# Designing a minibinder against an MPN domain-containing protein from Chloroflexota

Target sequence: MLKISKQVGDRLISHALEESPNECCGLLLGQAGNDYPEITEIREITNIVNSPTRYQMDPQEYVNAWQESERRSLDVIACYHSHTRGANRFSETDRRLALENGWIDFPFVLVVLHDKVNPKILAFNVDSSGKVEEITVELI

Starting binder: QSLEELLEQVEQLIDSLMEDLEEDEESDDDDDDEDEEERRRRRERRRERRMRRMERFRRGGYPQLLNLIRRQ

The predicted pose of the binder on its target:
Amino acid sequence: MLKISKQVGDRLISHALEESPNECCGLLLGQAGNDYPEITEIREITNIVNSPTRYQMDPQEYVNAWQESERRSLDVIACYHSHTRGANRFSETDRRLALENGWIDFPFVLVVLHDKVNPKILAFNVDSSGKVEEITVELI
Amino acid sequence: QSLEELLEQVEQLIDSLMEDLEEDEESDDDDDDEDEEERRRRRERRRERRMRRMERFRRGGYPQLLNLIRRQ
């Protein structure tokens, strides 16, 4: 289970809508230490490919977010991106990129906008074997 | 911002994570003899948190950063 503050949940959806039809992306920060990971902050990162079907985080902004988390003793809990035209699920492309980038046993958060009136926030994990499991999201 | 500056930032981040681990191991705790066990437990908890942060960076943060840099 992944806990996301209501404020971050609202901002995830807003960021995805603002960038639509292009995909958005970024990092989610909070506390990983105890029972369930709890996300309390969002770091929006520029998608440098400006595409409705792909995303690539700006590497400078990515480093800045990690440095800020270390300086503030926050944990980087998850990365996120949006699907504006794609399926309502974690795609084969998403899985392959997770494995290539080594984002393994870390949550991915996906904002789905196939229906802009009813956006959804989903979460997934990819293990070292490439197995994908859905994580329950709780907005708090 | 140049590639050189970005790599220097990455090095600084790695050094910060490593320095926290070393500092925790070498921490001086000499004066309180009644709660030695509690001080030990606090040191262990701090060490575990730092190890978790480093492990998360090694697994996701650093490899993804390298791939982002290569694509520029």

All structures and effects on binding described here were predicted by computer, and none was measured.

## Round 1: L65F

Our model suggested that L65F enhanced recognition of the target. In the binder's second helix, L65 had rested against target P59, Y62 and V63. Phenylalanine kept the latter two, and its ring may have suited this nonpolar surface better, even though binder Q9 lost some contacts. The variant became the current lead.

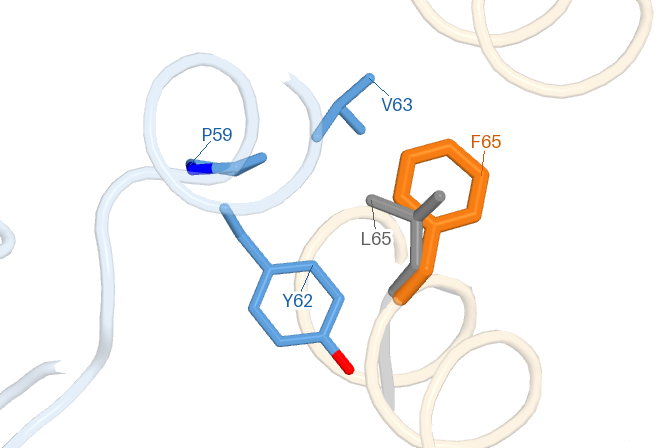
L65F beside target P59, Y62 and V63, with the old side chain in gray, the new one in orange and target residues in blue. Only one of the repeated predictions is pictured each time, with dashes for its possible hydrogen bonds; some don't hold up in repeat predictions, and the text doesn't count them.

## Round 2: L13I, R52L, Q64R and R71A

With L13I, R52L, Q64R and R71A, the complex was predicted to be less stable, and the binder could not be placed reliably. In the current lead, L13 of the first helix touched target W66 and E70, R52 formed a salt bridge with target D75, Q64 lay against target Y62, N101 and W103, and R71 touched target Q56. Leucine could not make that salt bridge, but any of the mutations might have been responsible. None was kept.

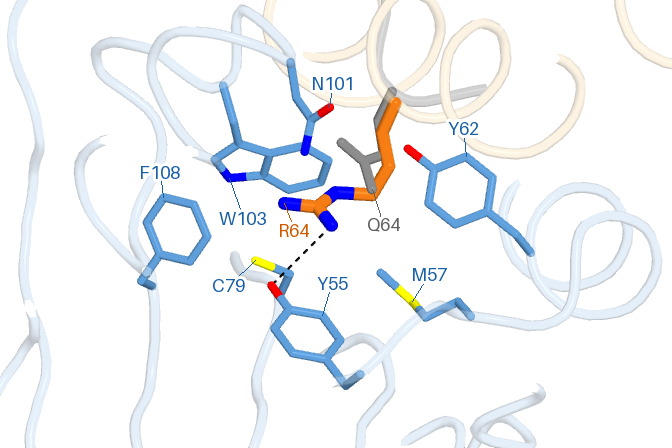
Q64R among target residues including Y62, N101 and W103.

## Round 3: Q64E and R71L

When Q64E and R71L were introduced, the modelled complex was weaker, again with no dependable binding position. Like arginine before it, glutamate put a charge at binder position 64, which the target's aromatic Y62 and W103 may have accommodated poorly. Position 71 also changed both times, so this remained an inference. The pair was dropped.

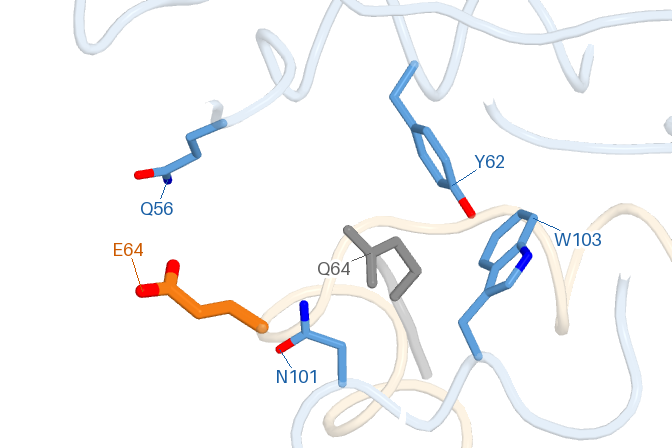
Q64E laid onto the earlier design's pose, near target Q56, Y62, N101 and W103.

## Round 4: Q9M

The model suggested that Q9M hindered recognition, and it was not kept. In the first helix, Q9 had hydrogen-bonded to target Q60. Methionine lay against target Q60, V63 and Q67 and made a backbone hydrogen bond with Q67. The added contact apparently did not make up for losing an amide among the target's polar side chains.

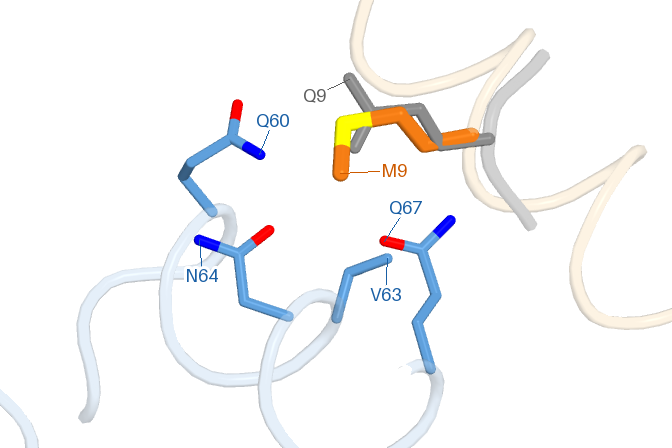
Q9M beside target Q60, V63, N64 and Q67.

## Round 5: N67S and L68V

Once the binder acquired N67S and L68V, the predicted complex was far less stable and its arrangement uncertain. Binder N67 had touched target N101, while L68 sat against target M57, P59 and Y62 and made a backbone hydrogen bond with Q56. Both replacements were shorter, and valine may have underfilled the hydrophobic site. Both were discarded.

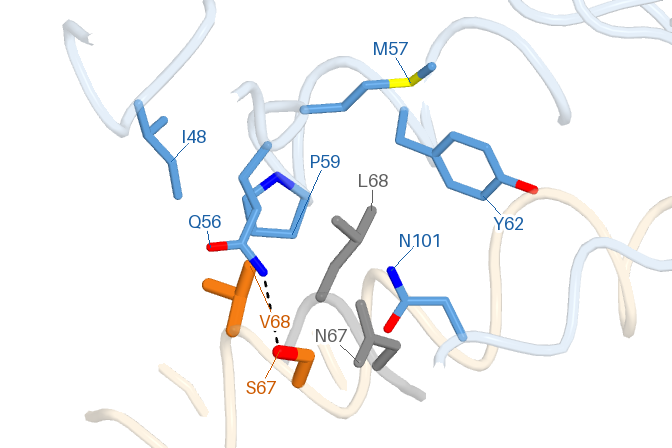
L68V and N67S with target residues including M57, P59, Y62 and N101.

## Round 6: Q9K, R56A, F57Y and F65L

When Q9K, R56A, F57Y and F65L were introduced, the modelled complex was much weaker, with no trustworthy placement. The set altered binder Q9, which bonded to target Q60, and F57, which met target W66. It also undid round 1 and removed the R56 side chain that reached target F106 and the V76 backbone. These effects could not be separated, and the current lead stood.

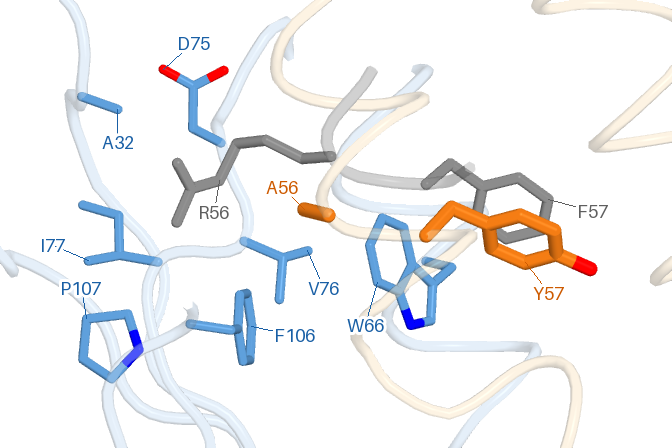
R56A and F57Y near target residues including W66, V76 and F106.

## Round 7: Q64M and R71Q

Our model suggested that Q64M with R71Q enhanced recognition, making this the current lead. Binder M64 retained the contacts with target Y62, N101 and W103 and also reached M57, plausibly because a flexible, nonpolar chain fitted among the rings. Q71 still touched target Q56 but no longer held a positive charge near target R54. Binder Q9 also regained hydrogen bonds to target N64 and Q67. Either mutation, or both, could have helped.

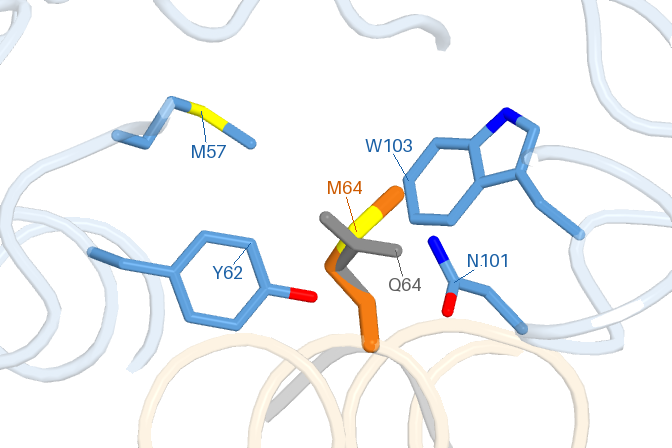
Q64M among target M57, Y62, N101 and W103.

## Round 8: L13R, R56T, R59Y and G61K

With L13R, R56T, R59Y and G61K, the complex was expected to be far less stable, and no convincing arrangement emerged. Binder L13 had lain against target W66, Q67 and E70, and R56 against F106. R59 had bonded to target D105 and the I104 backbone, and the G61 backbone to target Y62. Long, charged side chains at 13 and 61 may have crowded the target's helix, though neither was tested alone. The set was dropped.

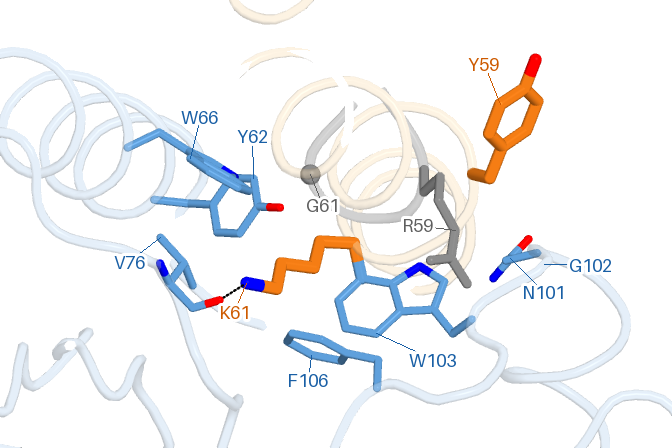
G61K and R59Y near target residues including Y62, W66, W103 and F106.

## Round 9: Q9L and R52Y

When Q9L and R52Y were introduced, the predicted complex was weaker. Binder L9 kept only a backbone hydrogen bond with target Q67, losing the side-chain bonds to Q60, N64 and Q67. Y52 still touched target A32 but gave up the salt bridge to D75. These polar losses probably outweighed new hydrogen bonds from binder R56 and Q71, and neither mutation was kept.

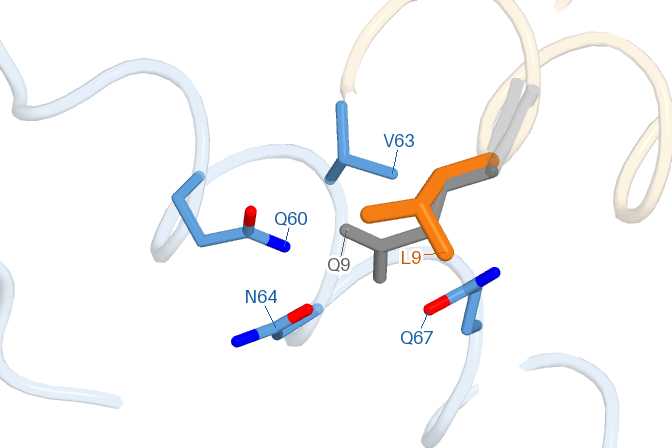
Q9L beside target Q60, V63, N64 and Q67.

## Round 10: G60V

The model suggested that G60V improved recognition, and it joined the current lead. In the second helix, G60 had only grazed target Y62, N101, G102, W103 and F106. Valine made steady contact with F106, probably filling space that glycine left empty. Binder M64 and N67 both lost touch with target N101, and N67 met W103 instead.

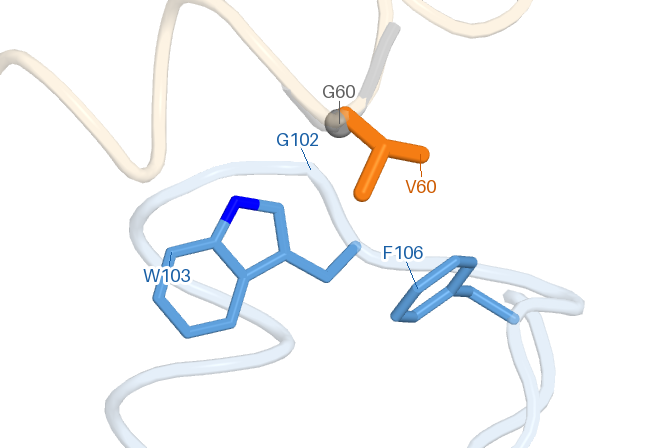
G60V next to target G102, W103 and F106.

## Round 11: L17M and N67E

Once the binder acquired L17M and N67E, the predicted complex was more stable, and both were carried forward. Binder M17 touched target E70 just as leucine had. E67 stayed against target W103 and also reached L97, perhaps through its extra length, since no salt bridge appeared. Elsewhere, binder R53 gained contact with target D75, while M64 lost target M57. Neither mutation could be credited alone.

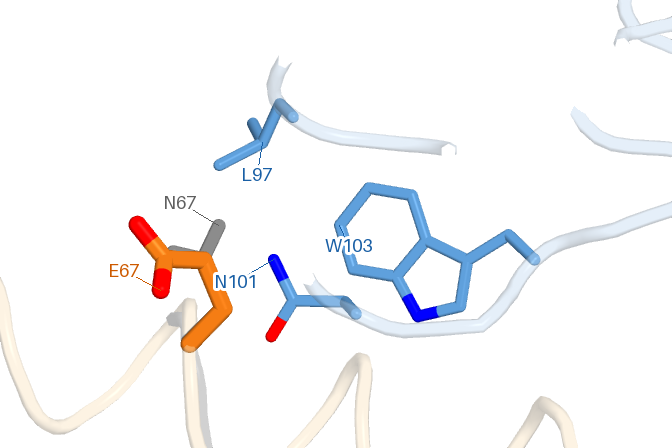
N67E near target L97, N101 and W103.

## Round 12: Q1S

When Q1S was introduced, the modelled complex was about as tight as before. The binder's N-terminal Q1 had touched and hydrogen-bonded to target Q60, whereas serine made no lasting contact. That interaction evidently contributed little, and the current lead kept Q1.

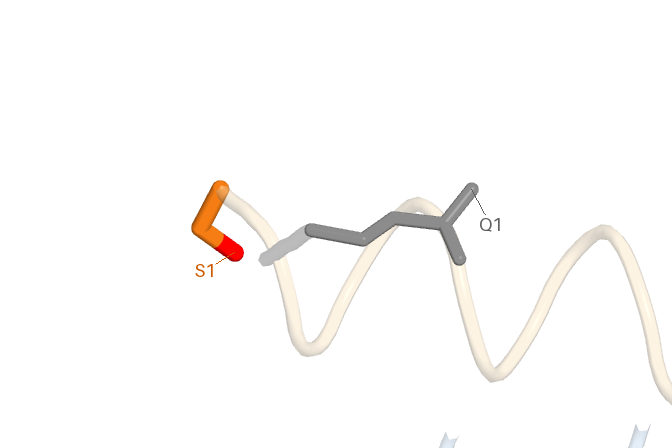
Q1S with the old binder laid onto the new pose and no target residue close enough to draw.

## Round 13: L21I, M54L, R56K and L68I

Our model suggested that L21I, M54L, R56K and L68I together enhanced recognition, giving a new current lead. Binder positions 21 and 54 had no steady target contact before or after. Where R56 had lain against target F106, lysine lay against W66 and hydrogen-bonded to the V76 backbone. I68 preserved leucine's contacts with target Q56, M57, P59 and Y62. Binder Q1 and Q9 each lost a hydrogen bond, so the contacts did not clearly explain the gain.

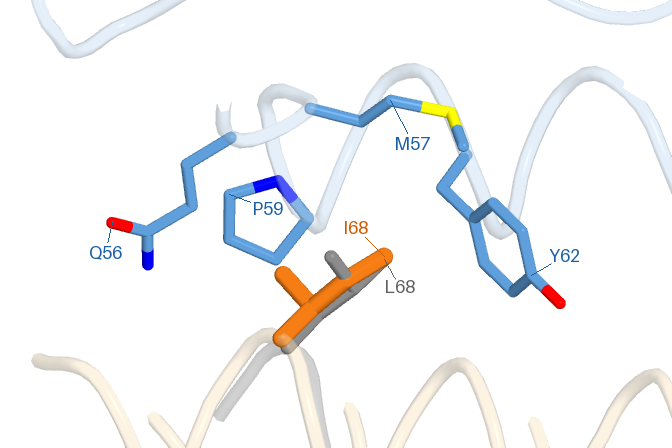
L68I against target Q56, M57, P59 and Y62.

## Round 14: R59N

With R59N, the complex was predicted to be about as stable as before. Binder R59 had hydrogen-bonded to the backbone of target I104, while the shorter asparagine only brushed G102 and W103. The bond seemed dispensable, but the current lead retained R59.

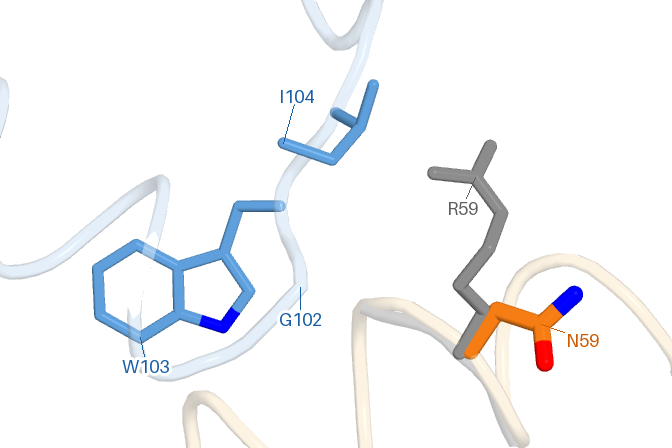
R59N near target G102, W103 and I104.

## Round 15: L6M, D20E, F57N and Q72Y

When L6M, D20E, F57N and Q72Y were introduced, the modelled complex was weaker, and none was kept. Each position retained its target neighbours: P59 and Q60 for M6, the like-charged E70 for E20, W66 for N57, and I48 and P59 for Y72. Binder Q9 even regained hydrogen bonds, so the contacts left the decline unexplained. One possibility was that small, polar asparagine covered target W66 less well than phenylalanine.

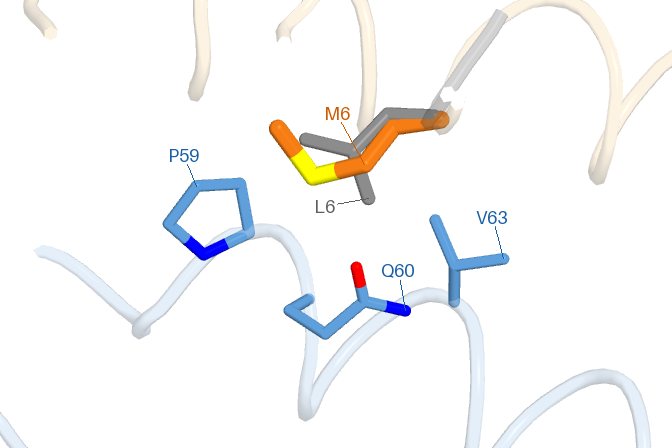
L6M beside target P59, Q60 and V63.

## Round 16: I69L

The model suggested that I69L did not appreciably affect recognition. Near the end of the second helix, binder I69 had only skimmed target P59. Leucine made steadier contact, apparently too peripheral to matter, and I69 stayed.

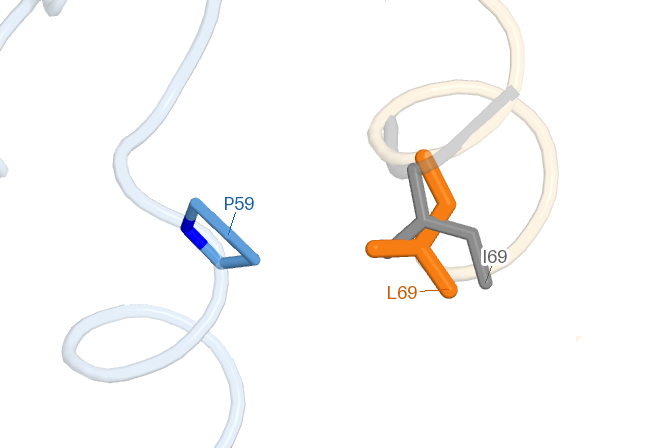
I69L next to target P59.

## Final design

The round 13 design was the best overall, with a confidently modelled interface and far better predicted binding than the starting binder. It carried L17M, L21I, M54L, R56K, G60V, Q64M, L65F, N67E, L68I and R71Q.

Final sequence: QSLEELLEQVEQLIDSMMEDIEEDEESDDDDDDEDEEERRRRRERRRERRMRRLEKFRRVGYPMFLEIIRQQ

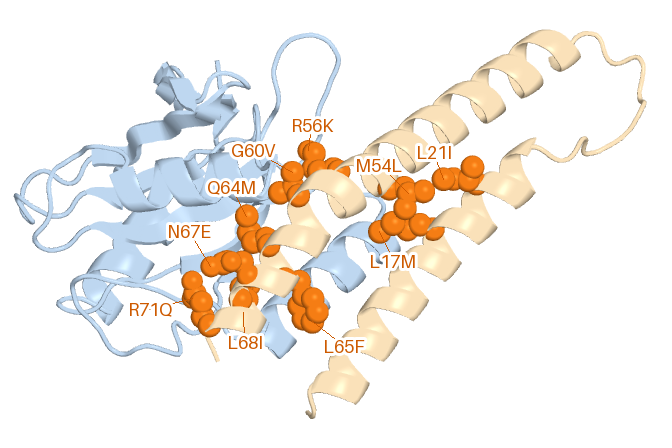
The final complex, with the target in pale blue, the binder in pale orange and side chains that differ from the start as orange spheres.

## What this target wants from a binder

The predictions favored nonpolar side chains over the target's P59, Y62, V63, W66, W103 and F106. The clearest evidence came from the single mutations that placed binder F65 against Y62 and V63, and V60 against F106. Support for binder M64 by Y62 and W103, and for leucine or isoleucine at 68 by M57 and P59, came from combined mutations. Binder L6 met target P59, L13 and F57 covered W66, and G61 lay close to Y62.

Around this core, the predictions favored glutamine at binder position 9, facing target Q60. The best design also paired binder R52 and R53 with target D75 and E70, bonded K56 to the V76 backbone, and laid E67 against W103. The mutations tried singly at binder positions 1, 59 and 69 made little difference.

The predictions disfavored replacing binder Q9 with a hydrophobic residue. More tentatively, since these changes came only in combinations, they argued against a charge at 64, long charged residues at 13 or 61, smaller side chains at 56, 57 or 68 (A or T, N and V, respectively), and loss of the positive charge at 52.